# A minibinder against the sheet edge of an aphid NTF2 domain

The binder covers the edge of a β-sheet, and part of the helix beside it, on an NTF2 domain-containing protein from aphids (Aphidomorpha). This surface offers backbone groups for strand pairing, an exposed phenylalanine, several aliphatic side chains and a scattering of acidic ones. The binder is a miniprotein of 68 residues.

Target sequence: MNDNLENEELTVLKFVQDFFNSYDKNRHILHTLFPEDGTFVVLGNRMVGHSSIQQAMLTMATTTHQLFSIDINSLDMRMPEKVSMYQVLCAGDVEFGSDAQIHGFTATLLVYFQRPNVLNVVSFDERCQWPKLS

Starting binder: RNYIYLTDKAIDKLIDHADEFFTPEEAEEFKEYLRNLKNTEARRFLRKEPRKYGDGVRELFASVNIVV

Predicted structure:
Amino acid sequence: MNDNLENEELTVLKFVQDFFNSYDKNRHILHTLFPEDGTFVVLGNRMVGHSSIQQAMLTMATTTHQLFSIDINSLDMRMPEKVSMYQVLCAGDVEFGSDAQIHGFTATLLVYFQRPNVLNVVSFDERCQWPKLS
Amino acid sequence: RNYIYLTDKAIDKLIDHADEFFTPEEAEEFKEYLRNLKNTEARRFLRKEPRKYGDGVRELFASVNIVV
Repeated sequence: MNDNLENEELTVLKFVQDFFNSYDKNRHILHTLFPEDGTFVVLGNRMVGHSSIQQAMLTMATTTHQLFSIDINSLDMRMPEKVSMYQVLCAGDVEFGSDAQIHGFTATLLVYFQRPNVLNVVSFDERCQWPKLS
Repeated sequence: RNYIYLTDKAIDKLIDHADEFFTPEEAEEFKEYLRNLKNTEARRFLRKEPRKYGDGVRELFASVNIVV
């Protein structure tokens, strides 16, 4: 058994939770969690690169995410030594601005992990459900 | 892997809504499972659905937007 791999997974788990906390509470610097060519997709709107992501975060309605589930899978990809890639599937609820309604969301993150502790989000894609009121 | 990570918030919501989707006896058994899971460090919910609960687990998880 590889204890370093399990420790990596728990580090990824923490990083993903911190990502959403930053999204909600520190969004002006969320772009720094991406590489320079990172992609951010929300509700089908695609931003590529730090400048585009930063601008999008500054113009979007405020958010409050509640994560419920986090599914972490390592990807079997050809990577440089000490680098791993993880696909992370998240689900939970999100509230936009002062909207009285909570929307279900799902999100997919492609997380780059360079040992011992360098992480970034290569790709983020978030989709929301319409509230179940009717 | 045959598990996902559930947050404390998710576990709390599942406990709060379990009575809506199970018989009283099933609900108490599932709530106890969830309370025990909450005491673990990793909150790893095994993907194998407890089959004795039938459709109730699927409906409960869907009601709180958890993908299993």

In the starting design, binder Tyr5 and Thr7 form backbone hydrogen bonds with target Ile70 and Phe68, respectively. The binder's first helix and C-terminal tail gather around Phe68, while its Arg1, Arg44 and Arg47 form salt bridges with a group of target acids: Glu6, Glu9 and Asp71.

Nothing here is measured: the structures are predicted, and each effect on binding is judged from a model's assessment of the interface. Every variant is built on and compared with the incumbent, the best design up to that point.

## The helices around target Phe68

V64E places a carboxylate in the binder's fourth helix, where Val64 grazes target Phe68. Predicted affinity is much lower, and the starting design stays. The variant cannot be placed reliably on the target, so its contacts are unknown. A charge is probably costly next to an aromatic ring, where it would lose water without gaining a partner.

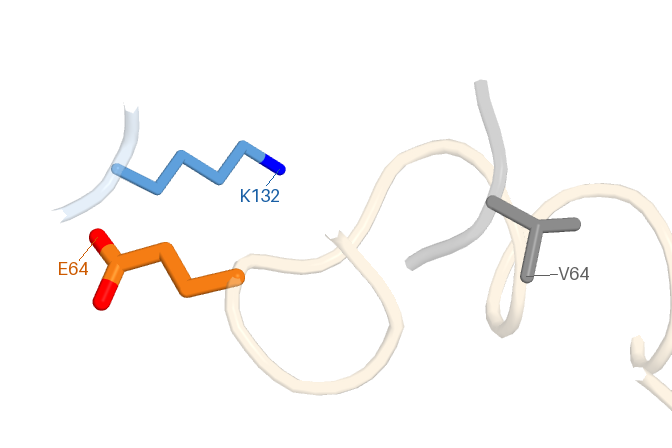
V64E laid onto the earlier pose near target Lys132, with the old side chain in gray, the new one in orange and target residues in blue. The close-ups each come from a single predicted structure, whose polar contacts are dashed; the description keeps to bonds found in a majority of the models.

A10L enlarges Ala10, whose methyl group rests against target Phe68 from the binder's first helix. The replacement is predicted to be damaging and is dropped. No dependable binding arrangement emerges, though a reasonable inference is that leucine needs more room than the gap between helix and ring allows.

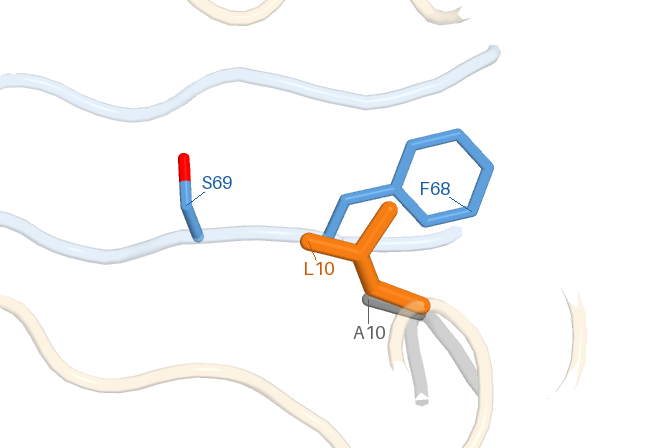
A10L beside target Phe68 and Ser69.

A10G removes that same methyl group from its place against Phe68. Predicted affinity is higher, and this variant becomes the incumbent. Gly10 only brushes target Leu67 and Phe68, but binder Tyr5 now reaches target Leu10, and binder Ile66 meets target Ser69. Glycine usually costs a helix some stability; here the freed space may repay that by letting other parts of the binder settle closer.

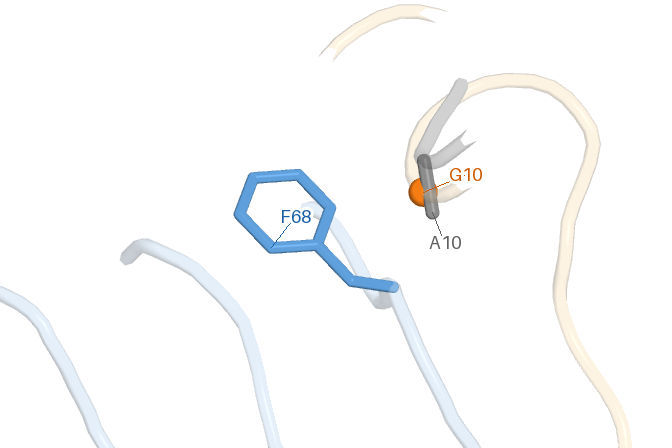
A10G beside target Phe68.

## The loop before the binder's second strand

R43K exchanges one positive side chain for another at binder Arg43, a loop residue with no lasting contact with the target. It is predicted to be advantageous and is carried forward. Lys43 has no regular target partner either, so the contacts do not explain the gain.

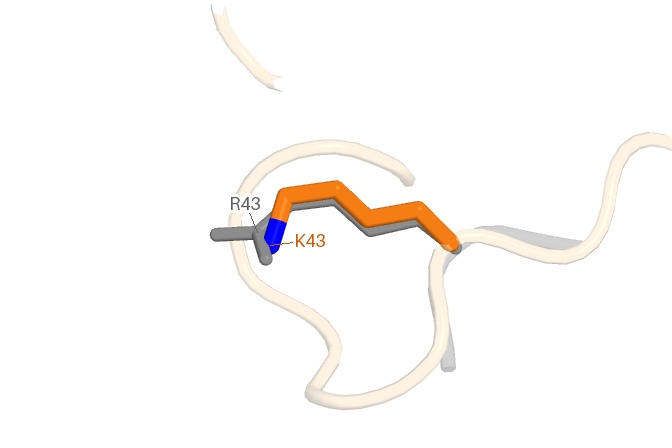
R43K, with no target residue near enough to draw.

T40K adds a positive charge to the same loop at Thr40, which also lies off the interface. Predicted affinity is essentially unchanged, and the incumbent stays. The lysine engages nothing on the target, which may be why its charge makes no evident difference.

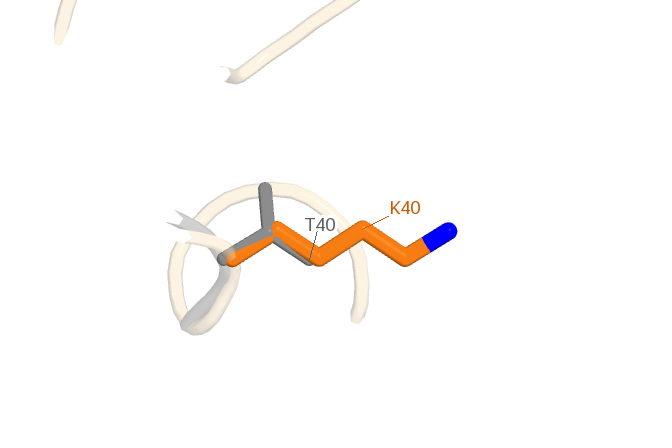
T40K, with no target residue in drawing range.

## The C-terminal segment and the binder's periphery

I66T puts a smaller, polar side chain in the binder's tail, where Ile66 lies against target Phe68 and Ser69. This is predicted to be severely damaging, so isoleucine is retained. Thr66 only skims target Lys132, and the binder shifts, bringing its Phe61 onto Phe68 and Ser69. Binder Arg47 loses its salt bridge to target Asp71, and binder Asn65 its hydrogen bond to target Gln129. The nonpolar bulk of isoleucine seems to help hold the whole binder in position.

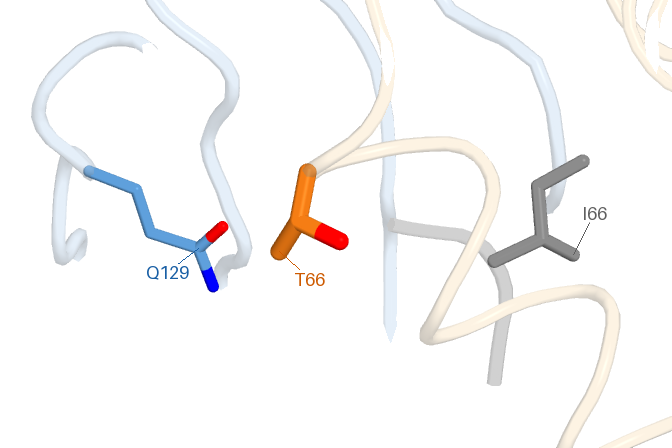
I66T near target Gln129, with the old binder laid onto the new pose.

V64L lengthens binder Val64, at the fringe of target Phe68, by one carbon. The variant has higher predicted affinity and takes over as incumbent. Leu64 makes full contact with the ring, although binder Ile66 gives up its own contact with Phe68 and binder Asn65 loses a hydrogen bond to the backbone of target Phe105. Taken with V64E, this suggests that the position suits a hydrophobic side chain long enough to reach the ring.

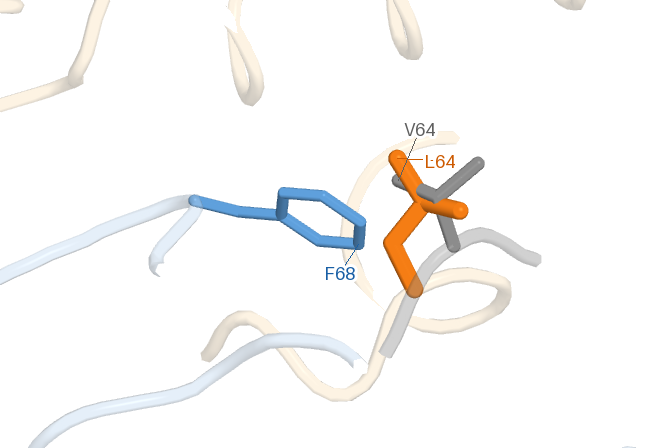
V64L beside target Phe68.

E41K reverses the charge of binder Glu41, a loop residue without a consistent target partner. The replacement is predicted to be tolerated, with no clear benefit, and is not adopted. Lys41 likewise stays clear of the target, apparently too remote to pair with its acids.

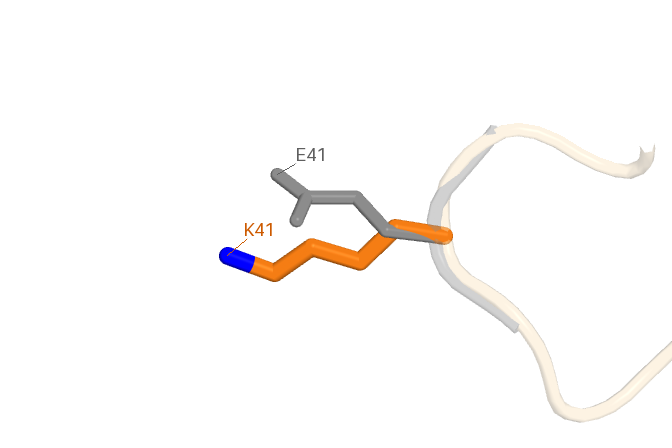
E41K, with no target residue close enough to show.

## The paired strand, the first helix and outlying positions

Y5W enlarges the ring of Tyr5 in the binder's first strand. Besides pairing with the backbone of target Ile70, this tyrosine hydrogen-bonds to Glu9 and nestles among Glu9, Leu10, Leu13, Ile70 and Ile72. Predicted affinity is lower, and tyrosine stays. Trp5 keeps all of these interactions, so the contacts offer no explanation; the larger indole may simply fit less comfortably between the target's helix and sheet.

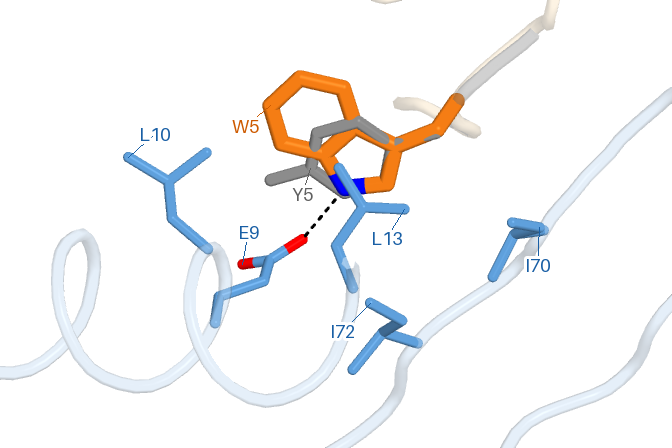
Y5W among target Glu9, Leu10, Leu13, Ile70 and Ile72.

G10Y introduces an aromatic ring where binder Gly10 lightly meets target Leu67 and Phe68. The result is a far lower predicted affinity, and the variant is set aside. Its placement on the target is too uncertain to assign contacts. The order at this position now runs glycine, alanine, leucine, tyrosine, worsening with size, which points to crowding against Phe68.

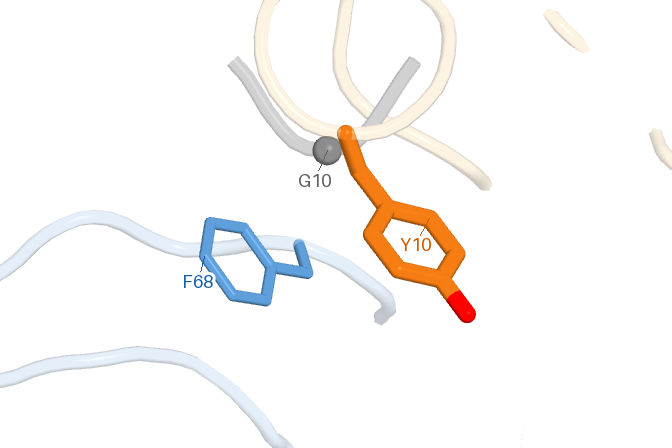
G10Y beside target Phe68.

T40K is made again, now on the incumbent carrying Leu64, where binder Thr40 still has no persistent target contact. It is predicted to be tolerated but no better, so threonine remains. As before, Lys40 finds no partner across the interface.

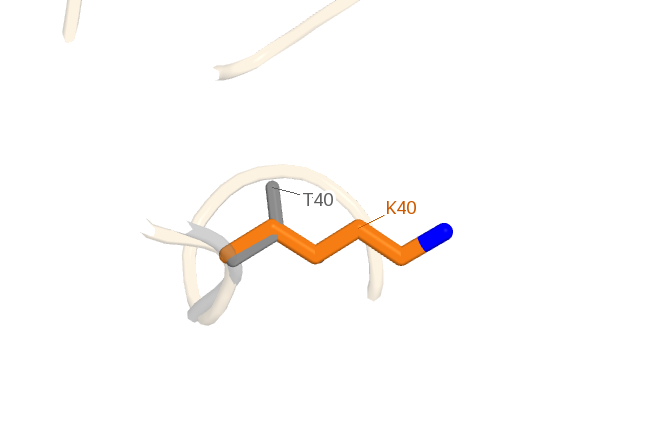
T40K on the Leu64 incumbent, with no target residue near enough to draw.

Y5F+E20R removes the hydroxyl through which binder Tyr5 bonds to target Glu9 and reverses the charge of binder Glu20, a first-helix residue off the interface. Predicted affinity is about level, and neither replacement is kept. Phe5 loses the bond to Glu9 but preserves the ring's other contacts and the backbone pairing, while Arg20 makes no lasting contact. The ring probably matters more than its hydroxyl, although the two replacements could be offsetting each other.

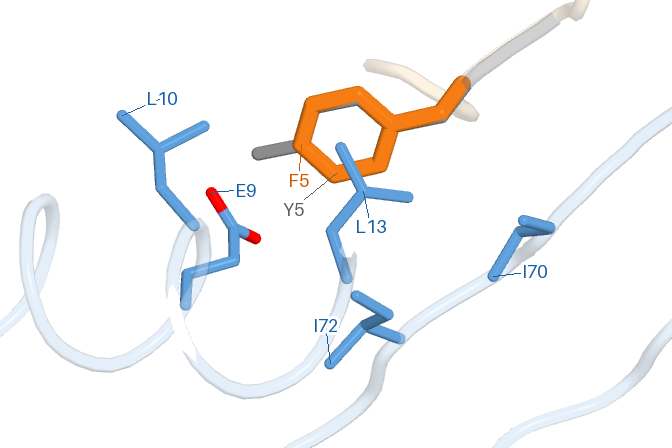
Y5F among target Glu9, Leu10, Leu13, Ile70 and Ile72.

E20H changes only binder Glu20, again starting from a side chain with no regular target partner. Predicted affinity hardly moves, leaving the incumbent in place. His20 forms no stable interaction with the target, consistent with a position that contributes little to recognition.

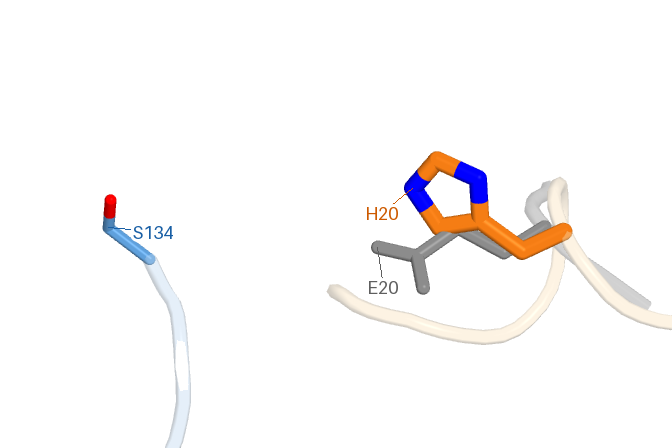
E20H with target Ser134.

L6A trims binder Leu6, which sits between the backbone-paired Tyr5 and Thr7 and leans on target Ser69. The replacement is predicted to be highly damaging and is discarded. Ala6 has only a glancing contact with target Phe68. The losses spread in both directions: binder Tyr3 lets go of target Glu9, hydrogen bond included, and binder Leu64 comes off Phe68. Leucine's bulk likely braces the strand and its surroundings, a larger role than its direct contact implies.

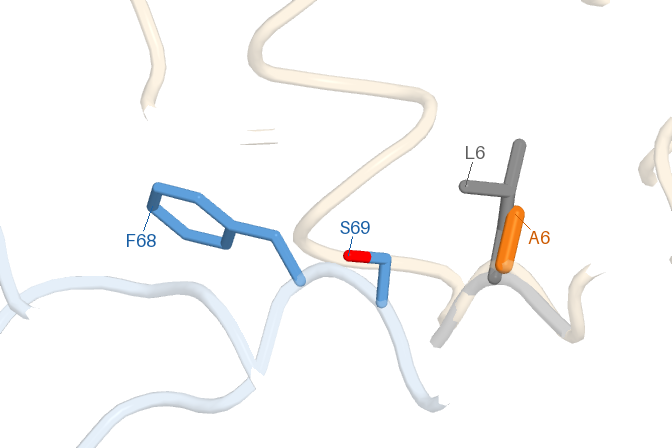
L6A beside target Phe68 and Ser69.

## The tail and the far end of the first helix

I66A cuts binder Ile66, which in this incumbent touches target Ser69, down to a methyl group. Predicted affinity is much lower, and the incumbent holds. Ala66 makes only faint contact with target Gln129. The binder shifts, its Phe61 again moving onto target Phe68 and Ser69 while its Leu64 leaves the ring. A salt bridge gained between binder Lys13 and target Asp93 does not make up the difference. Since both alanine and threonine fare badly, lost bulk is a likelier cause than polarity alone.

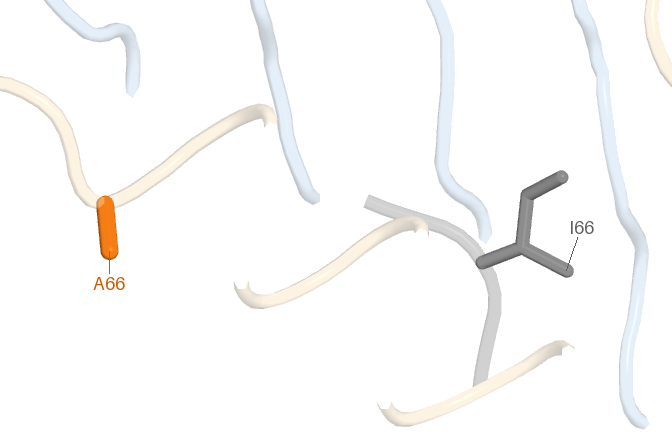
I66A with the old binder laid onto the new pose and no target residue in drawing range.

H17R puts a long, positive side chain in the binder's first helix at His17, which has no sustained contact with the target. This is predicted to be tolerated, without a gain, and is not carried forward. Arg17 also remains unengaged, so the interface probably feels little of the change.

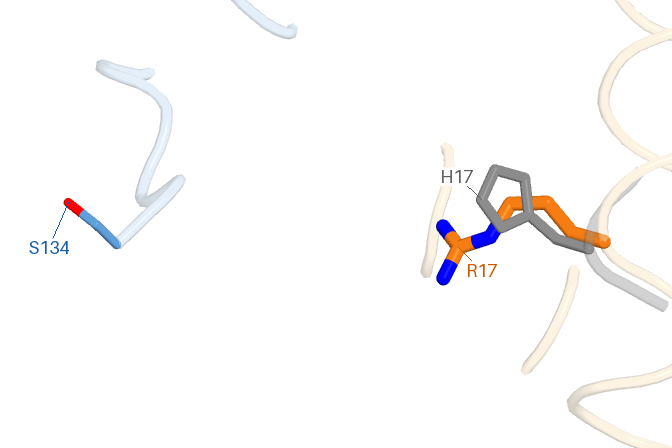
H17R with target Ser134.

F22L+E41K alters two binder loop residues, Phe22 and Glu41, neither of which holds on to the target. The pair is predicted to be advantageous, and both replacements enter the incumbent. The new side chains also stay off the target, but binder Ile66 regains its contact with target Phe68. Because E41K alone is neutral on the same background, the gain appears to need F22L, by itself or together with Lys41. A small adjustment within the binder's fold is a possible cause.

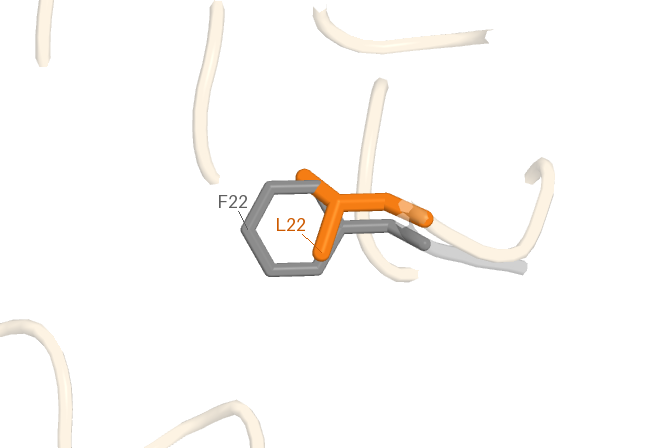
F22L, with no target residue close enough to show.

## The binder's two strands

R44G removes the side chain of Arg44, in the binder's second strand, which lies along target Glu6 and forms a salt bridge with it. Predicted affinity is lower, so arginine is kept. Gly44 has no stable target contact, the binder shifts, and its Arg1 and Tyr3 lose their hold on target Glu9. New contacts join binder Ile4, Lys48 and Asn65 to target Ser69, Asp71 and Thr106, respectively. Arg44 seems to tether this side of the binder to the acidic helix, though glycine may also loosen the strand.

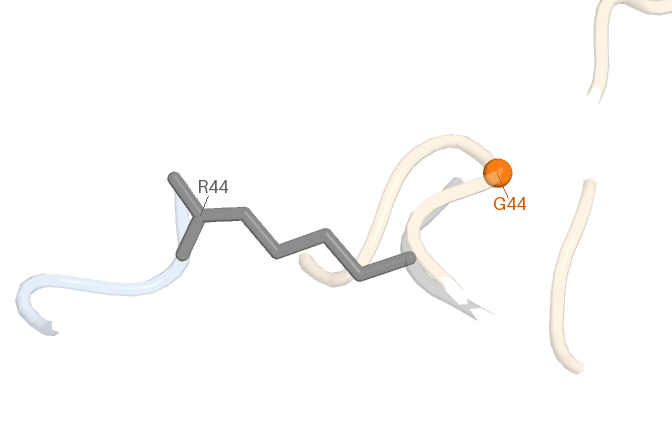
R44G with the old binder laid onto the new pose and no target residue near enough to draw.

L6K substitutes a long, charged side chain for binder Leu6, next to target Ser69. It is predicted to be strongly damaging, and leucine remains. The modelled complex is too uncertain to read contacts from. With L6A, the result suggests that this site needs both bulk and nonpolar character, as alanine lacks the first and lysine the second.

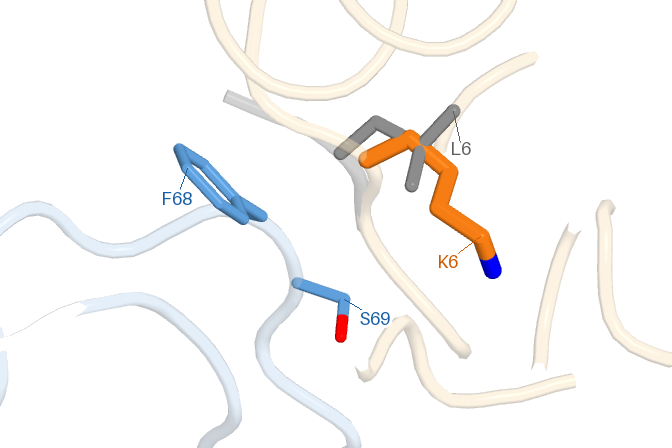
L6K beside target Phe68 and Ser69.

## The interface as a whole

The best design of the series carries A10G+F22L+E41K+R43K+V64L. Its predicted affinity is far higher than that of the starting design, and its interface is modelled with confidence.

Final binder: RNYIYLTDKGIDKLIDHADEFLTPEEAEEFKEYLRNLKNTKAKRFLRKEPRKYGDGVRELFASLNIVV

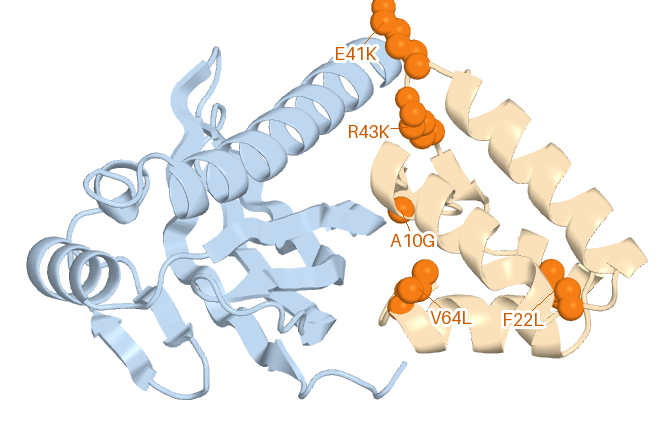
The final complex, with the target in pale blue, the binder in pale orange and side chains that differ from the start as orange spheres.

The predictions favor a binder that pairs with the target's sheet edge through the backbones of its residues 5 and 7. Binder position 5 suits a six-membered aromatic ring lying among target Leu10, Leu13, Ile70 and Ile72. Tyrosine serves and phenylalanine appears acceptable, whereas tryptophan does less well. At binder position 6, bulky, nonpolar leucine is strongly preferred to alanine or lysine.

Around target Phe68, the favored arrangement is glycine at binder position 10, leucine at 64 and isoleucine at 66, apparently giving the ring both room and hydrophobic cover. The target's acids are met by binder arginines, with Arg1 at Glu9, Arg44 at Glu6 and Arg47 at Asp71, although only Arg44 is tested by replacement. Loop changes away from the interface can help, for reasons the contacts leave open, but extra positive charge there brings no predicted gain by itself.

The predictions argue against bulk at binder position 10, charge at 6 or 64, smaller side chains at 6 or 66, and removing the arginine at 44.